Target, the gamma subunit of sarcosine oxidase from Halieaceae (possibly one domain of it): MDKQSAAKTLNGAIVGRQHVRVAENTGWALLRLQAFHRSPGAVDNLSQRLGMCLPAAGETIVEDGRRWFWSAPGEWVIAVPAEAGGDTARALREELDGQFIVMSVITDSRVVLDCSGEDARNVLARGSTVDFHPARFGIGQCLNTRFAGVPVMIAQLEEGAFLLFADRSVAAYLRDWFEVSSVTS

Starting design, a 64-residue minibinder: EIDEALADEAIEYLNELMGQPLYLDEDNFEEIEDDLYYIQVISDNDIIYNFYLIYEDGKFKLAA

Backbone model:
């Protein structure tokens, strides 16, 4: 199969095969929230200020129409529909006005890939030693891993449907990787 | 270049904290502001963890 030739589409499709589909997802605006505190209570303070339980390590949750992904201790990624990104950023800056909380709009610095299909887990397993078996990586879970040699956050939002978040600079590399790796040898 | 001795101290602290071997991932260890450090580590099974650490009185602690 001739990858990336004249078949590039405006909808971001990378691989459209009967057993696995990979496509760029442009429907999200992404925000990063970092709590830089010198005490262990920083996360509790953030939780109280927002009036919500923040996702624990390895979790992704939805709260008040915003999807939260745990990324690191004291760091979360928040996804909202792309058209709501500006309003969400403004609302959060007002709500979280404080010296030790940093919010960044990261929409343009990330590529987001959808990966789904009956062989999606097998394809993902070629890029990482993480156990993607349904009993070990379920709906509502996310993690950061070195995937295909680059840092990627991987999440499962629905059964058999995965999101991958990576630096925009590796988007072409990951597209090429999926083209090769989705062809079972 | 990074301060390799200080990075080794941070890794030793994190190995004890997490109860598992962790390795500095691609020299990702930097001082963000006075005595506040960012570090990215990777486990034997390719899980990446990011930490913010405070260096105080000759030792690291978690900054959350």
């Amino acid at each position: 199969m001739d990858k990336q030739s004249a078949a590039k589409t405006l909808n971001g499709a990378i691989v459209g095969r009967q057993h696995v589909r990979v496509a760029e997802n442009t429907g999200w605006a992404l925000l990063r929230l970092q709590a830089f505190h010198r005490s262990p209570g920083a996360v509790d303070n953030l939780s109280q200020r927002l009036g919500m339980c923040l996702p624990a390590a390895g979790e992704t949750i939805v709260e008040d129409g915003r999807r939260w992904f745990w990324s690191a201790p004291g760091e979360w990624v928040i996804a909202v529909p792309a058209e709501a990104g500006g309003d969400t950023a403004r609302a959060l800056r007002e709500e979280l006005d404080g010296q030790f909380i940093v919010m960044s709009v990261i929409t343009d610095s990330r590529v987001v890939l959808d990966c789904s299909g009956e062989d999606a887990r097998n394809v993902l397993a070629r890029g990482s030693t993480v156990d993607f078996h349904p009993a070990r990586f379920g709906i509502g879970q996310c993690l950061n891993t070195r995937f295909a040699g680059v840092p990627v956050m991987i999440a499962q939002l629905e059964e058999g449907a995965f999101l991958l978040f990576a630096d925009r600079s590796v988007a072409a590399y990951l597209r090429d990787w999926f083209e090769v790796s989705s062809v079972t040898s | 270049e990074i301060d390799e001795a200080l990075a080794d101290e941070a890794i030793e602290y994190l190995n004890e904290l997490m109860g598992q071997p962790l390795y500095l991932d691609e020299d990702n260890f930097e001082e963000i502001e006075d005595d506040l450090y960012y570090i990215q580590v990777i486990s034997d099974n390719d899980i990446i963890y990011n930490f913010y650490l405070i260096y105080e009185d000759g030792k690291f602690k978690l900054a959350a």

On one side of the site, the binder's third strand pairs with the target strand carrying Asn144 to Arg146, beside the target's Thr129 loop. The other side comprises the target's Gln34 to Pro40 and Ser71 to Glu75. All structures and changes in binding described here come from computation, not measurement. Residues belong to the binder unless identified as the target's.

The first variant changes loop residue Asp34 to Glu, and predicted binding is unchanged. Both residues hydrogen-bond to target Arg38 through their backbone, so side-chain length probably matters little. The starting sequence remains the working design.

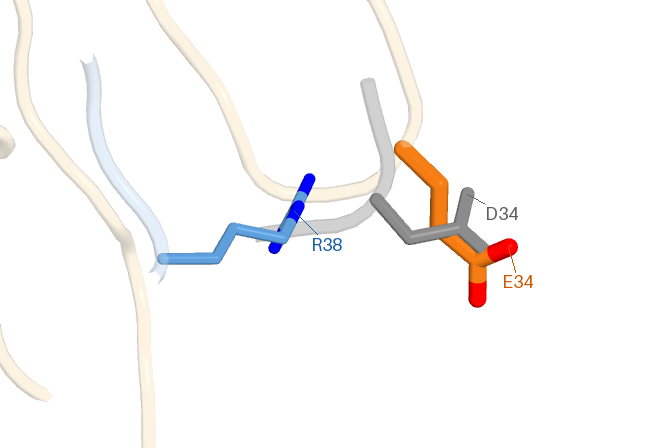
Asp34 to Glu beside target Arg38, with the old side chain gray, the new one orange and target residues blue. These views use one predicted model apiece and draw its polar contacts as dashes; the discussion ignores those that don't recur across predictions.

Asp35 to Asn with Tyr52 to Asn gives a poorer predicted binder, with no reliable pose. Loop residue Asp35 only grazes target Arg38, whereas Tyr52, on the third strand, hydrogen-bonds to target Gln34 and rests against target Phe36. Losing that ring is the likelier cause, though neither edit is tested alone.

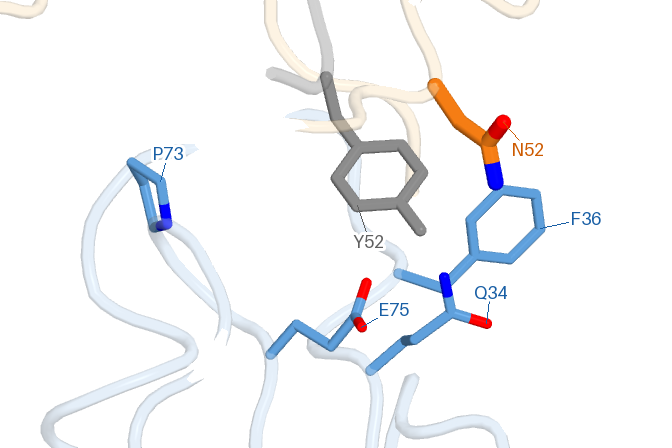
Tyr52 to Asn, with target Gln34, Phe36, Pro73 and Glu75.

Gln40 to Glu, on the second strand, is predicted to impair binding. The glutamine lies at the fringe of target Arg146 and Pro151. An acid might seem suited to a nearby arginine, but the variant cannot be placed confidently, and the contacts do not explain why.

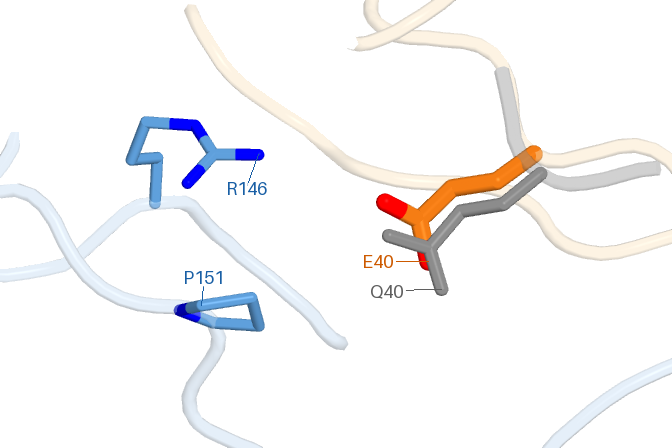
Gln40 to Glu near target Arg146 and Pro151.

With Ile48 to His, predicted binding is reduced and the pose becomes uncertain. Ile48 pairs its backbone with target Asn144 and packs against the target's Asn144, Thr145, Arg146 and Pro151. A polar ring probably fits there less well than a branched, strand-favoring hydrocarbon.

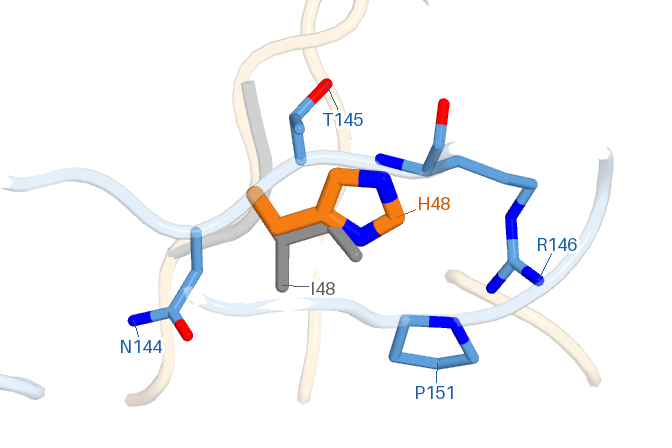
Ile48 to His, overlaid on the earlier pose, with target Asn144, Thr145, Arg146 and Pro151.

Together, Glu26 to Tyr, Ile54 to Arg, Lys61 to Glu and Ala63 to Asp are predicted to diminish binding. No dependable pose emerges. Tyrosine cannot keep Glu26's salt bridge to target Arg146, and Arg54 brings a like charge to where isoleucine meets target Arg38. Either could contribute, as could the other two edits, at positions that skim target Arg38.

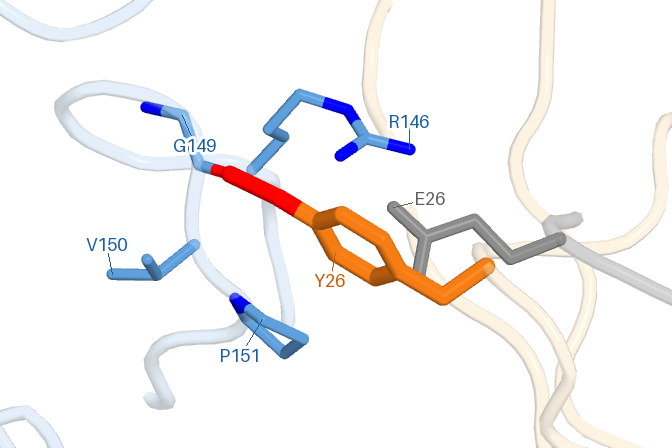
Glu26 to Tyr, with target Arg146, Gly149, Val150 and Pro151.

Asp25 to Glu leaves predicted binding essentially the same. Either acid reaches from this loop to form a salt bridge with target Arg146, and the edit is not retained.

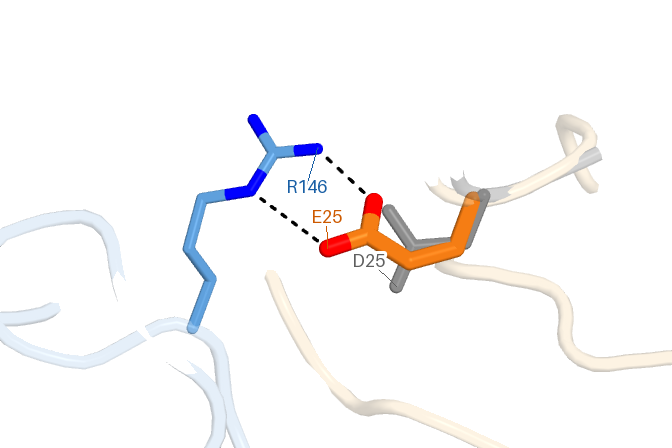
Asp25 to Glu beside target Arg146.

Combining Asp25 to Glu with Ile47 to Gln, Lys61 to Arg and Leu62 to Glu yields a far better predicted binder. Glu25 keeps the salt bridge, while Gln47 adds target Thr145 to its light contacts with the target's Val130, Leu143 and Asn144. On the fourth strand, Arg61 hydrogen-bonds to the backbone of target Arg38, which lysine only brushes, and Glu62 just reaches target Pro73.

Elsewhere, Leu36, Asp46 and Tyr52 gain packing on the target's Phe36, Thr129 and Glu75, respectively, although Glu26 loses its salt bridge. Since Glu25 alone is neutral, the gain presumably involves the other edits, which cannot be separated. All four enter the working design.

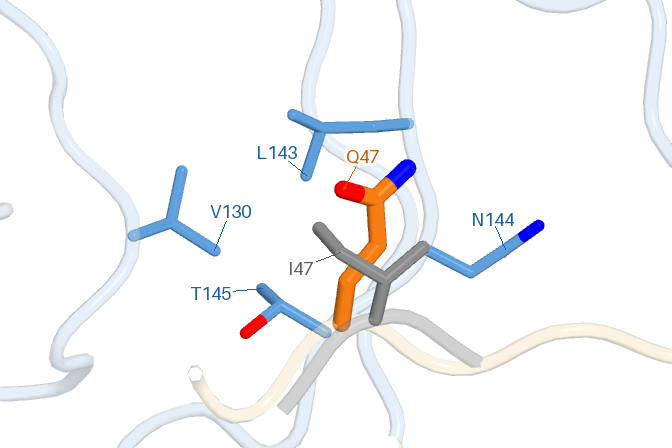
Ile47 to Gln, with target Val130, Leu143, Asn144 and Thr145.

Asn50 to Asp plus Ile54 to Lys, both on the third strand, is predicted to impair binding severely, leaving no reliable pose. Asn50 lightly touches the target's Ser71 to Pro73 and Asn144, where a charge may be costly to bury. Lys54, like the earlier arginine, could repel target Arg38.

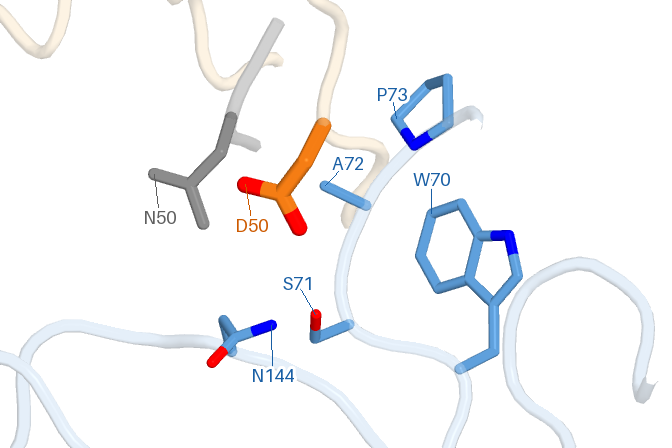
Asn50 to Asp, with target Trp70, Ser71, Ala72, Pro73 and Asn144.

For Asn15 to Ser, Glu25 to Asp, Ile32 to Glu and Gln47 to Ile, predicted binding is greatly reduced. Helical position 15 makes no steady contact either way, Asp25 retains the salt bridge, and Ile47 no longer touches target Leu143. Glu32, on the first strand, loses isoleucine's contact with target Phe36. Leu36 and Tyr52 also leave that ring, and Tyr52 loses a hydrogen bond to target Glu75. This loss of hydrophobic cover may outweigh Glu26's restored salt bridge and Tyr52's new contact with target His37.

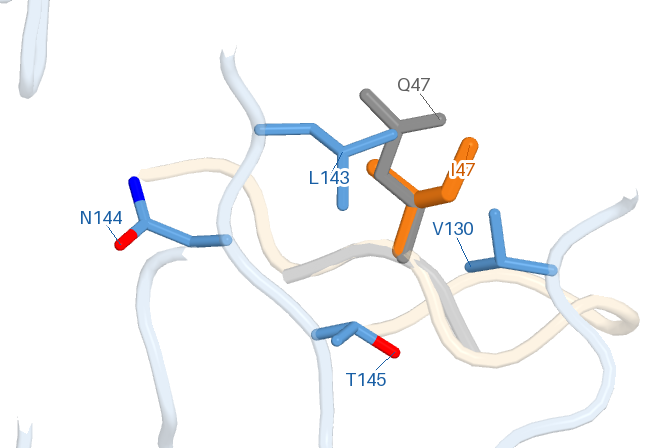
Gln47 to Ile, with target Val130, Leu143, Asn144 and Thr145.

The variant carrying Asp35 to Tyr, Asp46 to Leu, Asn50 to Leu and Ala64 to Met is a much poorer predicted binder, and its placement is uncertain. Asp46 pairs its backbone with target Arg146 and hydrogen-bonds to target Thr129 through its side chain, which leucine cannot do. The other edits add bulk near the target's Arg38 and Pro73, so the cause may be shared.

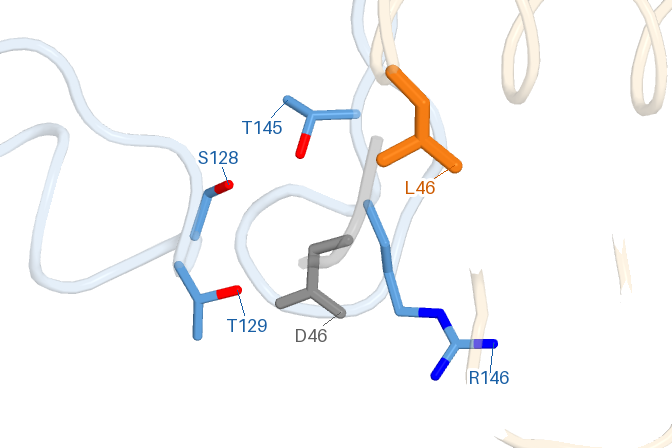
Asp46 to Leu, overlaid on the earlier pose, with target Ser128, Thr129, Thr145 and Arg146.

Gln40 to Ser is predicted to boost binding and joins the working design. Neither residue steadily contacts the target in this background, but Asn45 gains a backbone hydrogen bond with target Val130 and Gln47 now packs against target Leu143. The effect seems indirect, with a small neutral side chain perhaps letting the neighboring strand settle closer.

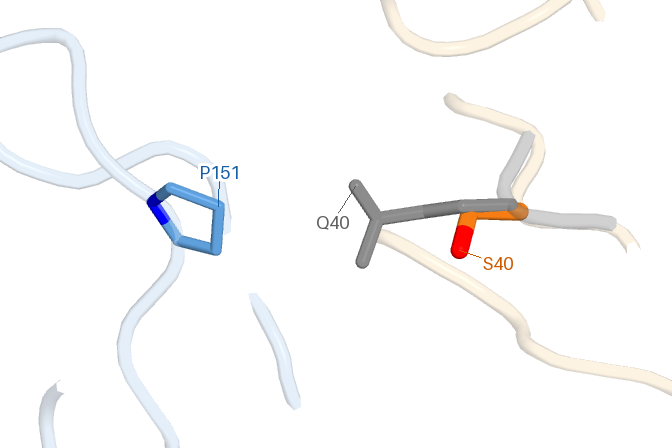
Gln40 to Ser near target Pro151.

Glu33 to Asp with Glu62 to Val makes no appreciable difference to predicted binding. Asp33, on the first strand, forms a salt bridge with target Arg38, and Val62 sits against target Pro73, where the glutamates make only glancing contact. Added contacts need not bring a net gain, and neither edit is kept.

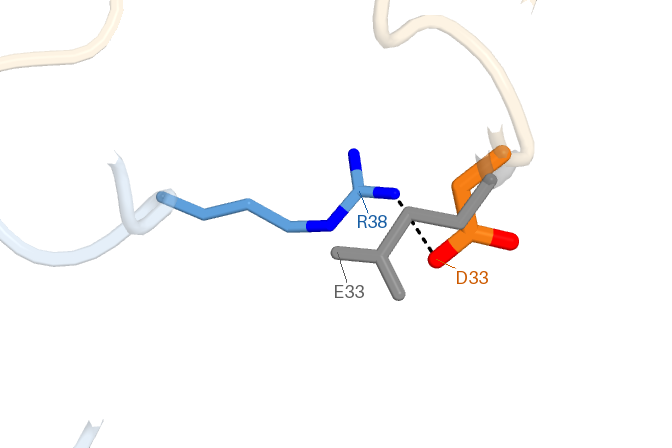
Glu33 to Asp beside target Arg38.

With Asp35 to Ile and Ile54 to Val, predicted binding is improved. Ile35 packs against target Arg38 more fully than aspartate, and Val54 preserves its own contact there. Arg61 gains packing on target Pro40, while Asp34 loses its backbone hydrogen bond. The pair plausibly suits the hydrocarbon stem of the target's arginine, and both edits pass into the working design.

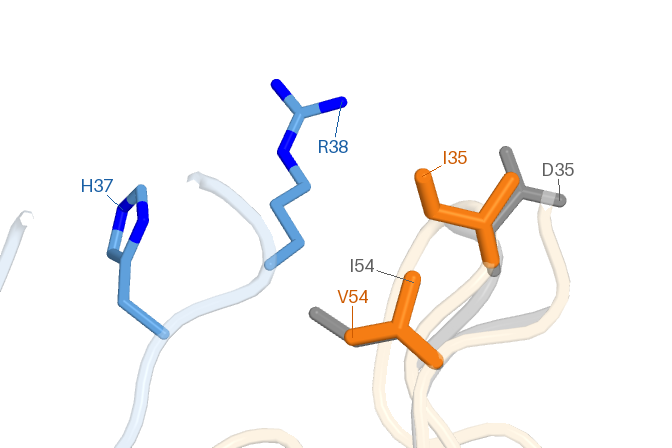
Ile54 to Val and Asp35 to Ile, with target His37 and Arg38.

Ala63 to Gln, in the terminal loop, is predicted to diminish binding. Glutamine hydrogen-bonds to the backbone of the target's Ala35 and His37 and packs against the target's Phe36 and His37, but alanine's backbone pairing with target His37 disappears. So do the contacts of Val54 and Arg61 with the target's Arg38 loop, suggesting that the larger side chain displaces its neighbors.

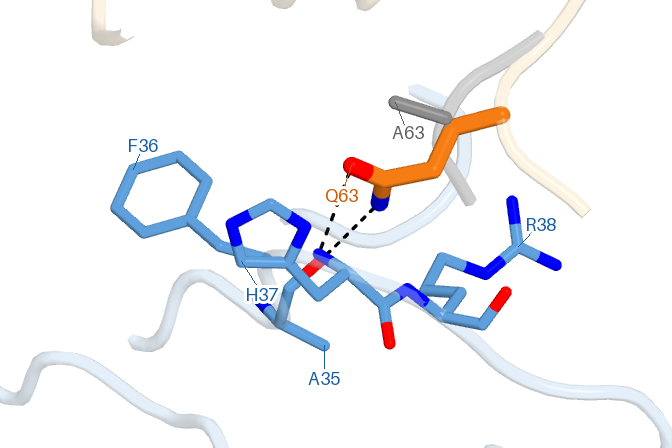
Ala63 to Gln, with target Ala35, Phe36, His37 and Arg38.

Asn45 to Asp with Asp46 to Glu is a far poorer predicted binder. Asp45 loses the backbone bond to target Val130. Glu46 keeps its backbone bonds to the target's Thr145 and Arg146 but loses the hydrogen bond to target Thr129. Although Ile32 gains contact with target Phe36, the extra charge or length appears to fit this turn badly.

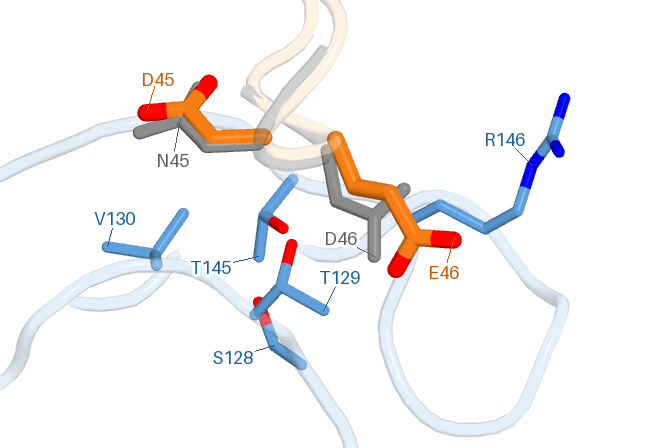
Asp46 to Glu and Asn45 to Asp, with target Ser128, Thr129, Val130, Thr145 and Arg146.

Glu26 to Arg, Val54 to Thr, Ala63 to Tyr and Ala64 to Val are together predicted to impair binding sharply. Arg26 reaches the target's Gly149 and Pro151, but the salt bridges from positions 25 and 26 to target Arg146 both vanish. Thr54 and Ile35 lose contact with target Arg38, and Tyr52 stops packing on target Glu75. Tyr63 trades backbone pairing with target His37 for contacts with the target's Phe36 and Arg38, while Val64 stays on target Pro73. Disruption on both sides of the site probably accounts for the decline.

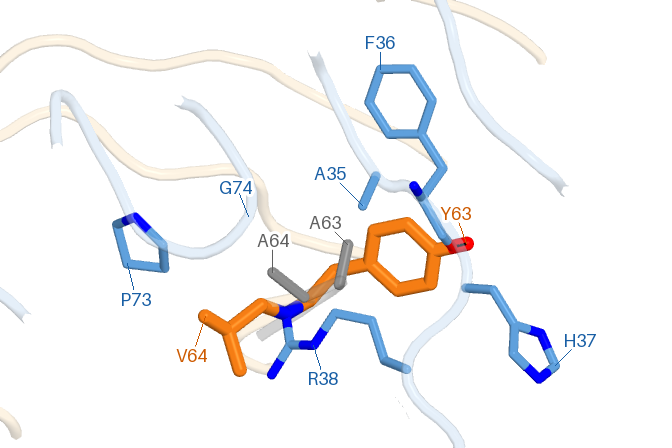
Ala63 to Tyr and Ala64 to Val, with target Ala35 to Arg38, Pro73 and Gly74.

With Glu33 to Tyr, Phe51 to Leu, Ala63 to Ser and Ala64 to Asn, predicted binding is much reduced and no trustworthy pose is found. Glu33 only skims target Arg38, and Ala63 pairs with target His37. Phe51 and Ala64 both lie against target Pro73, so losing an aromatic ring and adding polarity there may contribute.

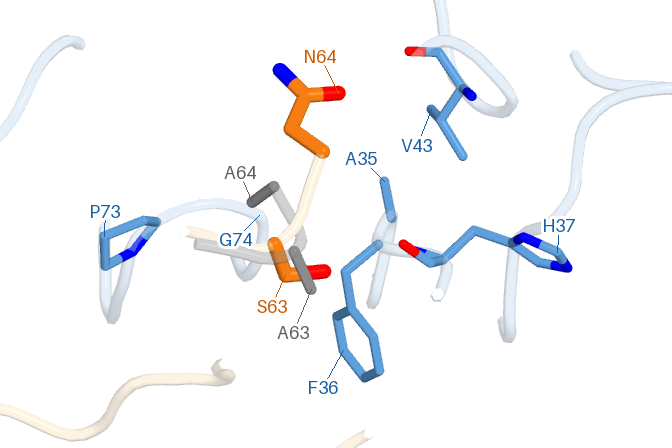
Ala64 to Asn and Ala63 to Ser, overlaid on the earlier pose, with target Ala35, Phe36, His37, Val43, Pro73 and Gly74.

The best design overall carries Glu25, Ile35, Ser40, Gln47, Val54, Arg61 and Glu62. It is a far better predicted binder than the start and has a confidently modelled interface.

Final sequence: EIDEALADEAIEYLNELMGQPLYLEEDNFEEIEDILYYISVISDNDQIYNFYLVYEDGKFREAA

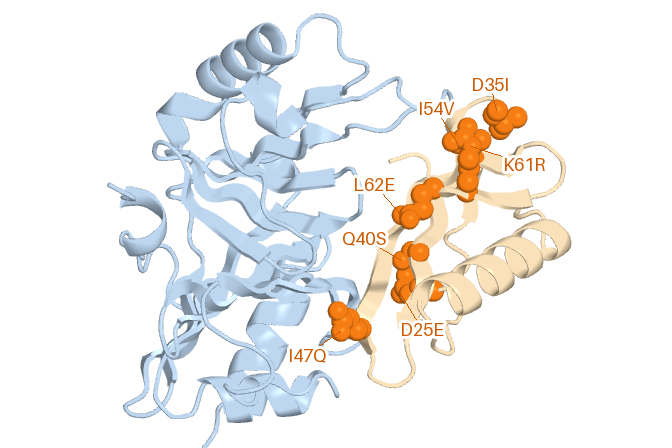
The final complex, with the target pale blue, the binder pale orange and side chains that differ from the start as orange spheres.

The predictions favor a binder that pairs with the target's Asn144 to Arg146 strand, with branched, hydrophobic Ile48 against it and Asn45 and Asp46 gripping the target's Thr129 loop. Acids at 25 and 26 complement target Arg146, and small, neutral Ser40 helps, apparently indirectly. Across the site, they favor Leu36 and Tyr52 on target Phe36, Phe51 and Ala64 on target Pro73, aliphatic residues at 35 and 54 against target Arg38, and a compact Ala63 pairing with target His37. Gln47 and Arg61 belong to the largest predicted gain, though their separate contributions are unknown.

Single edits argue against Glu40, His48 and Gln63. Combined edits suggest, less firmly, avoiding polar or positive residues at 54, charge at 32 or 50, loss of the acid at 26 or the rings at 51 and 52, and replacement of Asp46.